The target was a DUF2442 domain-containing protein from Pseudomonadota, a member of a family named for a domain of unknown function; the chain used here may be only one domain of it. The binder was a minibinder, a small helical protein. Every structure and every binding outcome in these notes came out of a computer; nothing was measured at the bench, and whether any of these designs really binds is unknown.

Target sequence: MHTHANAEEDRTPEIIPPITPSAPWRVREVEPRPQFRLWVRFNDGTEGDVDMAGLVRSSGAGVFAALRDEMLFRQVRLECGAVTWPGDLDLAPDAMYEAIKVHGEWVVE

Starting binder sequence: QSEEEEYDRYARILRREVEELMKILKEKGVIPENQDYAKPAEVKTLEKQERELRKLLEEAEAQ

The site on the target combined several surfaces. One was a loop running from I16 to R26, greasy at I16, I19 and P21, polar at S22, and positively charged at R26. Another was an acidic strand edge, with E79, D88 and D90. A third was a hydrophobic patch made by L55, V63, F64, W106 and V108, bordered by the small loop residues S58 to G62. In the starting model, the binder's first helix lay along the I16 to R26 loop, its short second helix met the hydrophobic patch, and its third helix ran beside the acidic strand. Each step below changed the parent sequence, meaning the best design so far.

The first step was a swap of E to L at position 6, in the binder's first helix. The old glutamate had no steady contact with the target. For binding to the target, the swap was predicted to be inconsequential, and the parent sequence stayed as it was. The new leucine found no steady contact either, although the neighboring binder residue E3 now rested against target P17. A side chain that meets nothing before or after probably has little to offer.

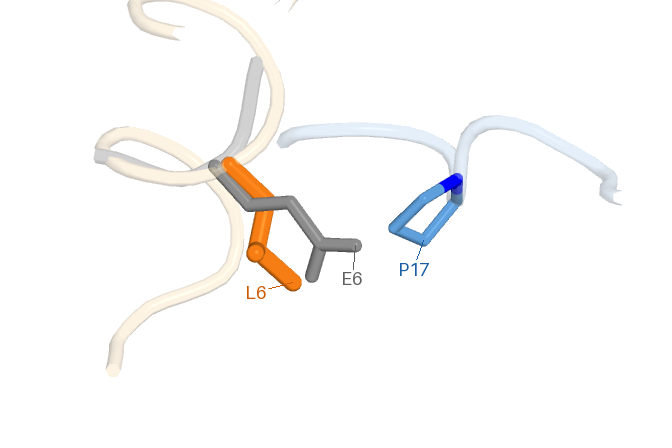
E to L at position 6 of the binder, with the old side chain in gray, the new one in orange and target residue P17 in blue. Each close-up shows one of several predicted models, with close polar atoms joined by dashes; the text goes by what most predictions agree on, which may be fewer bonds.

Next came E to K at position 42, in the loop leading into the binder's third helix. The glutamate's backbone hydrogen-bonded to target D90, and its side chain lay against D90, L91, A92 and P93, with its negative charge close to that of D94. Compared with the parent sequence, the swap was predicted to reduce affinity for the target, and by a large margin, so it was dropped. The model gave no trustworthy placement for the variant, so its contacts could not be read. On charge alone, a lysine might have been expected to suit this acidic stretch; the contacts don't explain the result.

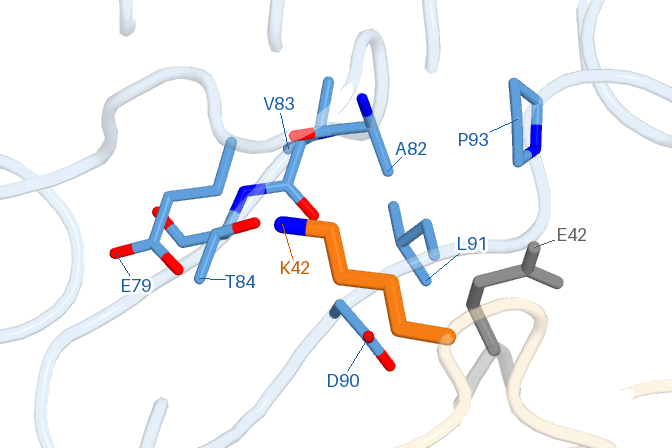
E to K at position 42 of the binder, laid onto the earlier design's pose, with target residues E79, A82, V83, T84, D90, L91 and P93.

The following step put V in place of E at position 4, near the start of the first helix. The glutamate's side chain hydrogen-bonded to the backbone of target S22 and A23 and to the S22 side chain. The sequence containing the swap was predicted to bind the target more loosely, and the parent sequence was kept. No reliable pose came with it. The likely reason is that valine, having no polar group in its side chain, cannot make those hydrogen bonds.

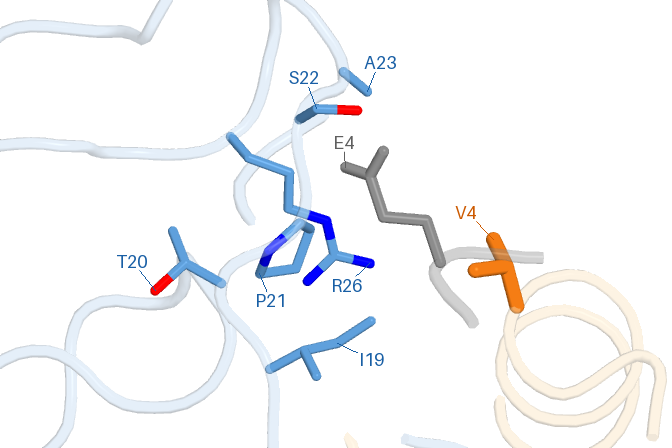
E to V at position 4 of the binder, with target residues I19, T20, P21, S22, A23 and R26.

Then E became W at position 3, one residue earlier in the same helix. The old glutamate only grazed target P18 and I19. Entry for the E to W variant at position 3. Predicted verdict: equivalent binder. The parent sequence did not change. The tryptophan lay against target C80, and binder T45 picked up L89, but E4 lost its bond to the backbone of A23 and Y7 lost its contact with I19. These gains and losses may have offset one another.

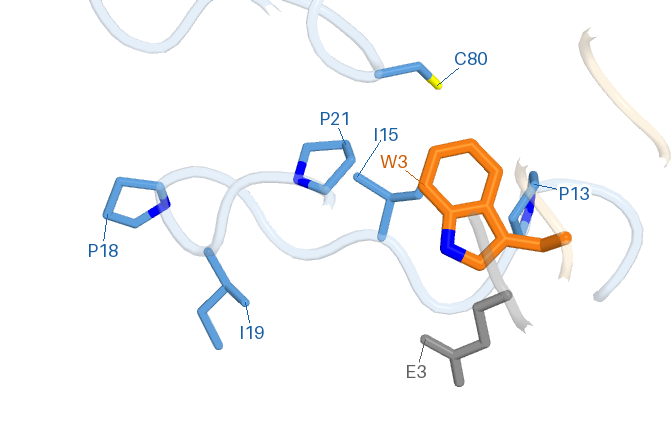
E to W at position 3 of the binder, with target residues P13, I15, P18, I19, P21 and C80.

Two swaps were made together in the next step: E to K at position 6 in the first helix, and E to L at position 52 in the third. E6 had no steady contact with the target, and E52 came only marginally near V63. The pair may render the binder, relative to the parent sequence, much less potent at binding the target, according to the prediction, and it was set aside. There was again no dependable pose. Neither lost side chain had been doing much at the interface, so the contacts don't account for the drop, and it cannot be assigned to either swap.

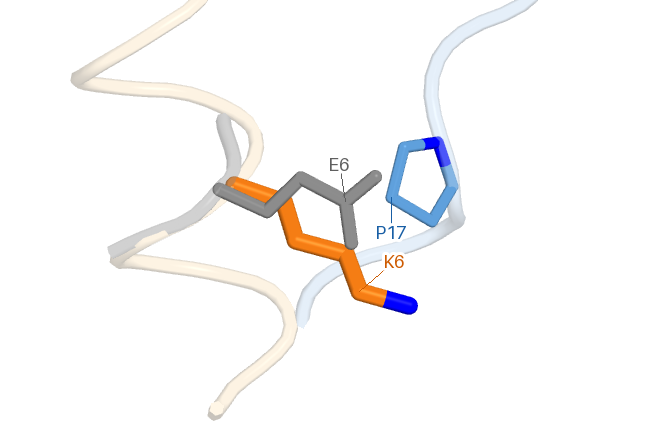
E to K at position 6 of the binder, laid onto the earlier design's pose, with target residue P17.

Position 42 came up again, this time as E to W. The parent still had the glutamate there, with its backbone bonded to target D90 and its charge near D94. For binding to the target, this swap was predicted to be beneficial, a plain gain, and W42 was carried forward into the parent sequence. The tryptophan kept the packing on D90, L91, A92 and P93, and its backbone now also bonded to the backbone of D90. E4 gained a contact with R26. An uncharged residue probably sits more easily beside the acidic D90 and D94 than a glutamate does.

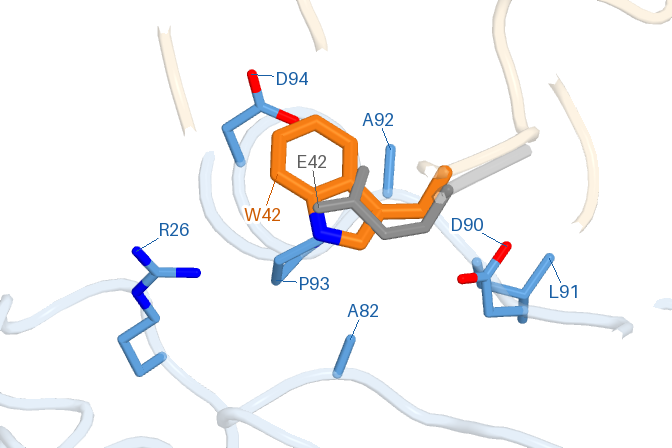
E to W at position 42 of the binder, with target residues R26, A82, D90, L91, A92, P93 and D94.

The same position was then changed from W to G. The tryptophan had paired its backbone with D90 and spread its ring over D90, L91, A92 and P93. Compared with the parent sequence, the swap was predicted to enhance affinity for the target, again plainly, and G42 replaced W42 in the parent. The glycine gave up all the side-chain packing but kept both kinds of backbone hydrogen bond to D90. This suggests that the backbone bonds matter more here than a large side chain.

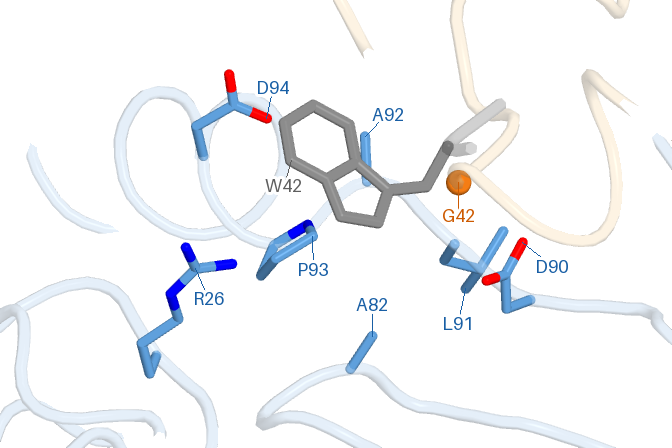
W to G at position 42 of the binder, with target residues R26, A82, D90, L91, A92, P93 and D94.

In the next step D became N at position 36, at the start of the short second helix. The aspartate made no steady contact with the target. The sequence containing the swap was predicted to bind with unchanged tightness, so the parent sequence stood. The asparagine only skimmed target G60, while the neighboring binder residue N34 formed a hydrogen bond to S59. Losing a charge probably costs little where the side chain has no firm partner.

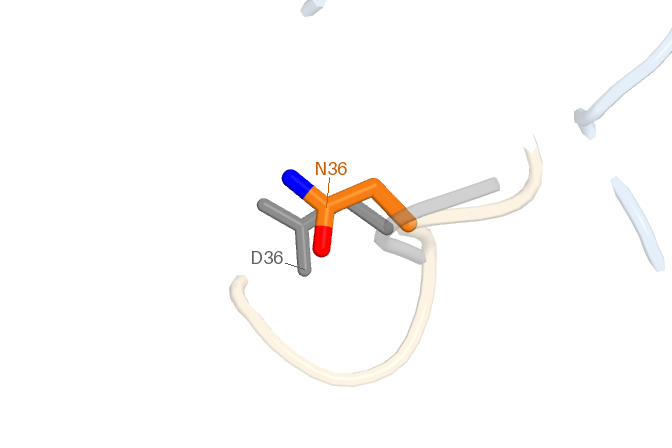
D to N at position 36 of the binder, where no target residue is close enough to be drawn.

Another paired step followed: P to V at position 40 in the second helix, and Q to E at position 49 in the third. P40 packed on target W106 and V108 and shared a backbone hydrogen bond with A92; Q49 rested on V63. Entry for the P40 to V, Q49 to E variant. Predicted verdict: improved binder, by a large margin. Both swaps entered the parent sequence. V40 and E49 kept the contacts of the residues they replaced. Elsewhere, N34 bonded to S59, Y37 reached V63, and the K48 side chain exchanged its packing on V63 for a hydrogen bond to the backbone of G87. Those additions may explain the gain, but the two swaps were never separated, so neither can claim it.

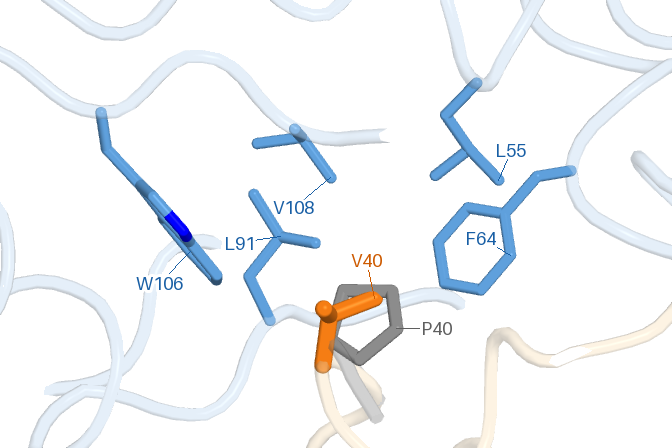
P to V at position 40 of the binder, with target residues L55, F64, L91, W106 and V108.

K to R at position 44, in the third helix, was next. The lysine formed salt bridges with target E79 and D88 and packed on D88 and D90, though its charge also lay near that of R77. The swap may render the binder, relative to the parent sequence, equally potent at binding the target, the prediction said, and lysine remained. Arginine repeated the salt bridges and the packing. Since both side chains are positive, they probably serve this acidic strand about equally well.

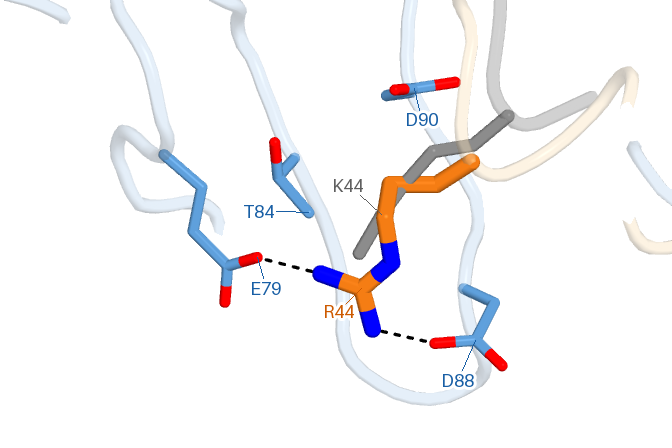
K to R at position 44 of the binder, with target residues E79, T84, D88 and D90.

Y to F at position 37 removed a single hydroxyl group from the second helix. The tyrosine had packed on target A61, G62, V63 and F64. For binding to the target, the swap was predicted to be inconsequential, and tyrosine was kept. Phenylalanine touched the same four residues. The aromatic ring probably does the work here, with the hydroxyl adding little.

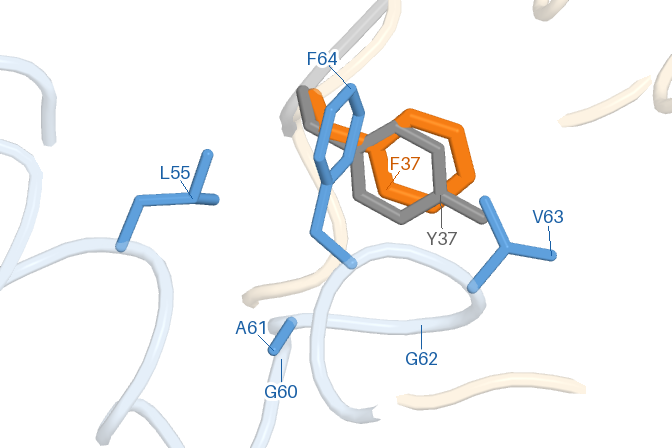
Y to F at position 37 of the binder, with target residues L55, G60, A61, G62, V63 and F64.

The next step joined E to L at position 3 with D to N at position 36. E3 came only lightly near target I19, and D36 only lightly near G60. Compared with the parent sequence, the pair was predicted to preserve affinity for the target, and neither swap was adopted. L3 settled against P17, while N36 had no steady contact. One small greasy contact at the edge was probably too little to shift the result.

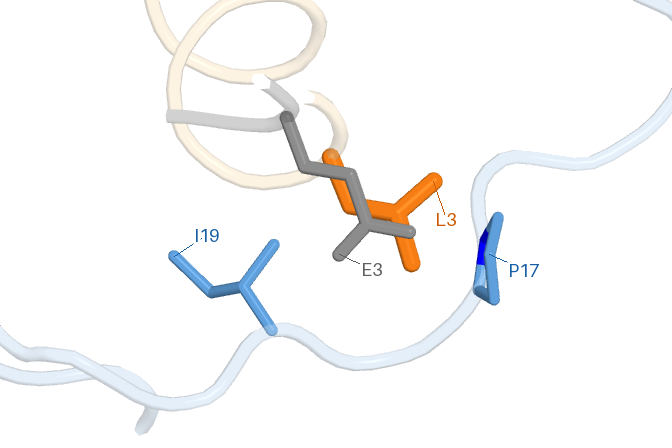
E to L at position 3 of the binder, with target residues P17 and I19.

Then E became A at position 4 and N became M at position 34, in the loop before the second helix. By now E4 packed on target P21 and A23, hydrogen-bonded to S22 and to the backbone of S22 and A23, and formed a salt bridge with R26. N34 hydrogen-bonded to S59. The sequence containing both swaps was predicted to bind the target much more loosely, and the parent sequence was retained. A4 made only faint contact with A23 and W25, and M34 was scarcely near G60. Neither new side chain can replace the polar bonds that were lost, which probably explains the fall, though the share owed to each is unknown.

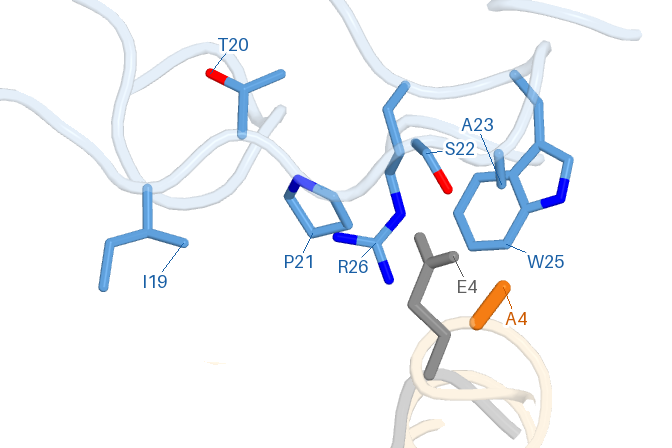
E to A at position 4 of the binder, with target residues I19, T20, P21, S22, A23, W25 and R26.

Two third-helix swaps came next, K to Y at position 44 and E to A at position 49. K44 held its salt bridges to target E79 and D88, and E49 packed on V63. Entry for the K44 to Y, E49 to A variant. Predicted verdict: equivalent binder. The parent sequence was unchanged. Y44 lay against H2, E79, T84, D88 and D90, A49 touched nothing steadily, and K48 went back to packing on V63. The tyrosine's broad packing may have made up for the lost salt bridges, but with two swaps at once, a hidden gain and loss cannot be ruled out.

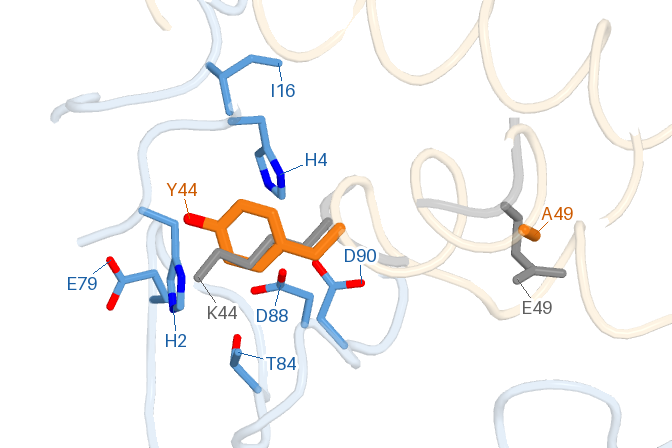
K to Y at position 44 and E to A at position 49 of the binder, with target residues H2, H4, I16, E79, T84, D88 and D90.

D to N at position 36 was then tried alone in the current parent sequence. The aspartate barely reached target G60. The swap may render the binder, relative to the parent sequence, equally potent at binding the target, by the model's estimate, and aspartate stayed. The asparagine had no steady contact, so the position again looked indifferent to this change of charge.

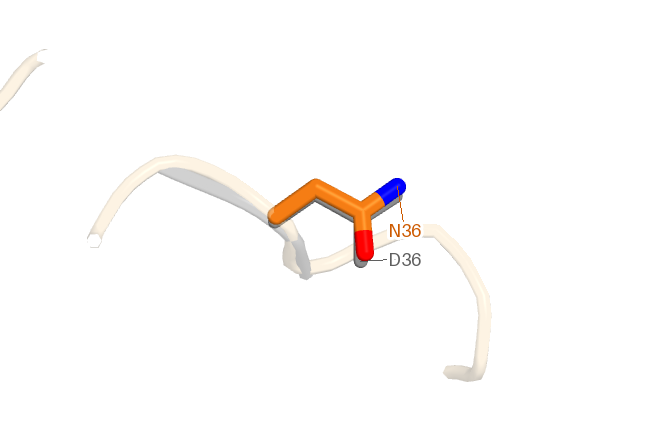
D to N at position 36 of the binder, where no target residue is close enough to be drawn.

The next pair was G to K at position 42 and V to R at position 43, where the loop meets the third helix. G42 held D90 through both kinds of backbone hydrogen bond, and the V43 backbone also bonded to D90. For binding to the target, the pair was predicted to be strongly harmful, and it was rejected. K42 packed on D90, A92 and P93 but lost its backbone-to-backbone bond with D90, and its charge came near that of target R26. R43 kept its backbone bond. The crowding of like charges may have contributed, but the two swaps cannot be told apart.

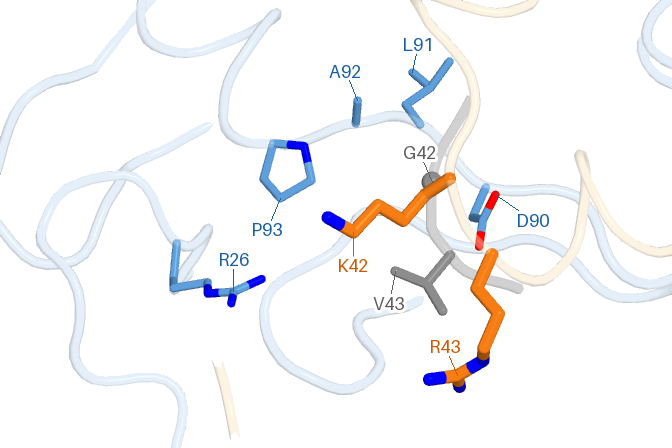
G to K at position 42 and V to R at position 43 of the binder, with target residues R26, D90, L91, A92 and P93.

E to L at position 3 returned, now together with R to M at position 15 farther along the first helix. E3 only brushed target I19, and R15 only brushed A92. Compared with the parent sequence, the pair was predicted to preserve affinity for the target, and the parent was left alone. Neither new side chain made a steady contact. Both positions probably lie too far out on the edge to matter much.

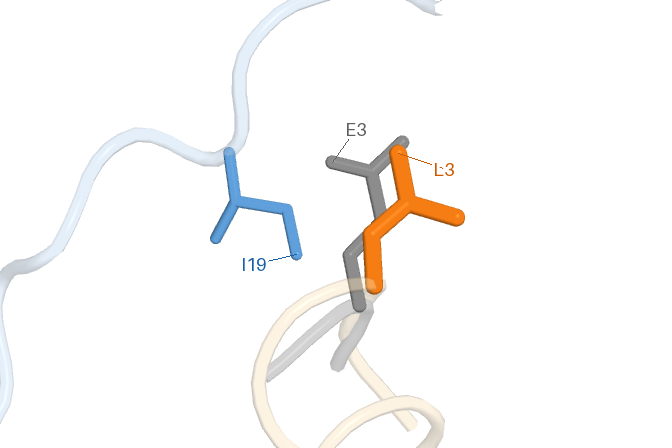
E to L at position 3 of the binder, with target residue I19.

E to W at position 49 put a large aromatic residue on the third helix, where the glutamate had packed on target V63. The sequence containing the swap was predicted to bind the target more loosely, and glutamate was kept. W49 had no steady contact, and K48 lost its hydrogen bond to the backbone of G87. The tryptophan was probably too bulky to settle against V63.

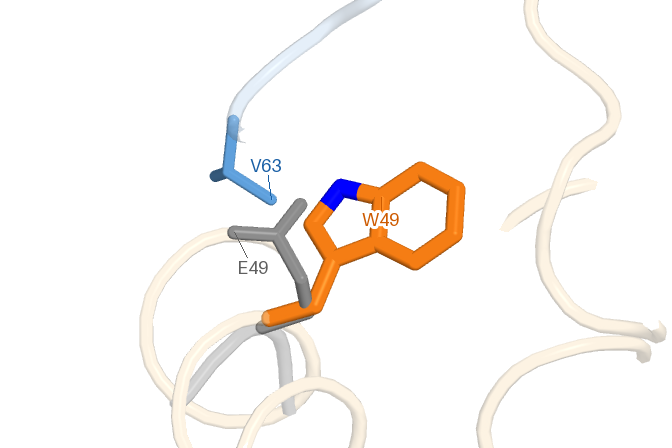
E to W at position 49 of the binder, with target residue V63.

The best design overall was therefore the parent sequence holding G42, V40 and E49, predicted to bind far better than the starting design, with a confidently modelled interface.

Final binder sequence: QSEEEEYDRYARILRREVEELMKILKEKGVIPENQDYAKVAGVKTLEKEERELRKLLEEAEAQ

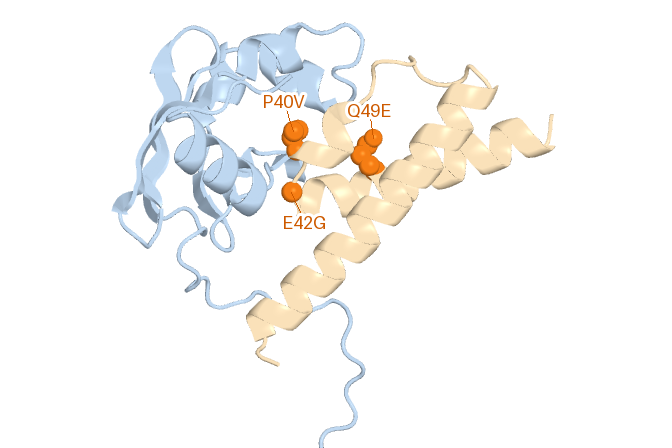
The whole final complex, with the target in pale blue, the binder in pale orange and the side chains that differ from the start shown as orange spheres.

Taken together, the predictions favor a binder that meets each part of this site with a different chemistry. Against the target's S22 to R26 stretch, they favor a glutamate at position 4, which can hydrogen-bond to S22 and A23 and pair with R26; valine there was predicted to be worse, and so was alanine, though alanine came with a second swap. Beside D90, position 42 does best with an uncharged residue that leaves the backbone bonds intact. Glycine was favored over tryptophan and tryptophan over glutamate, while lysine fell far behind both alone and in a pair.

Along the acidic strand, position 44 accepts lysine or arginine, and perhaps tyrosine, which was seen only alongside another swap. At the hydrophobic patch, position 37 wants an aromatic ring, with or without a hydroxyl. Valine at 40 and glutamate at 49 are favored as a pair, with their separate shares unknown; tryptophan at 49 is best avoided. Asparagine at 34 offers a useful bond to S59, but its worth was never isolated. Positions 3 and 36 tolerated every swap tried and look like poor places to seek gains.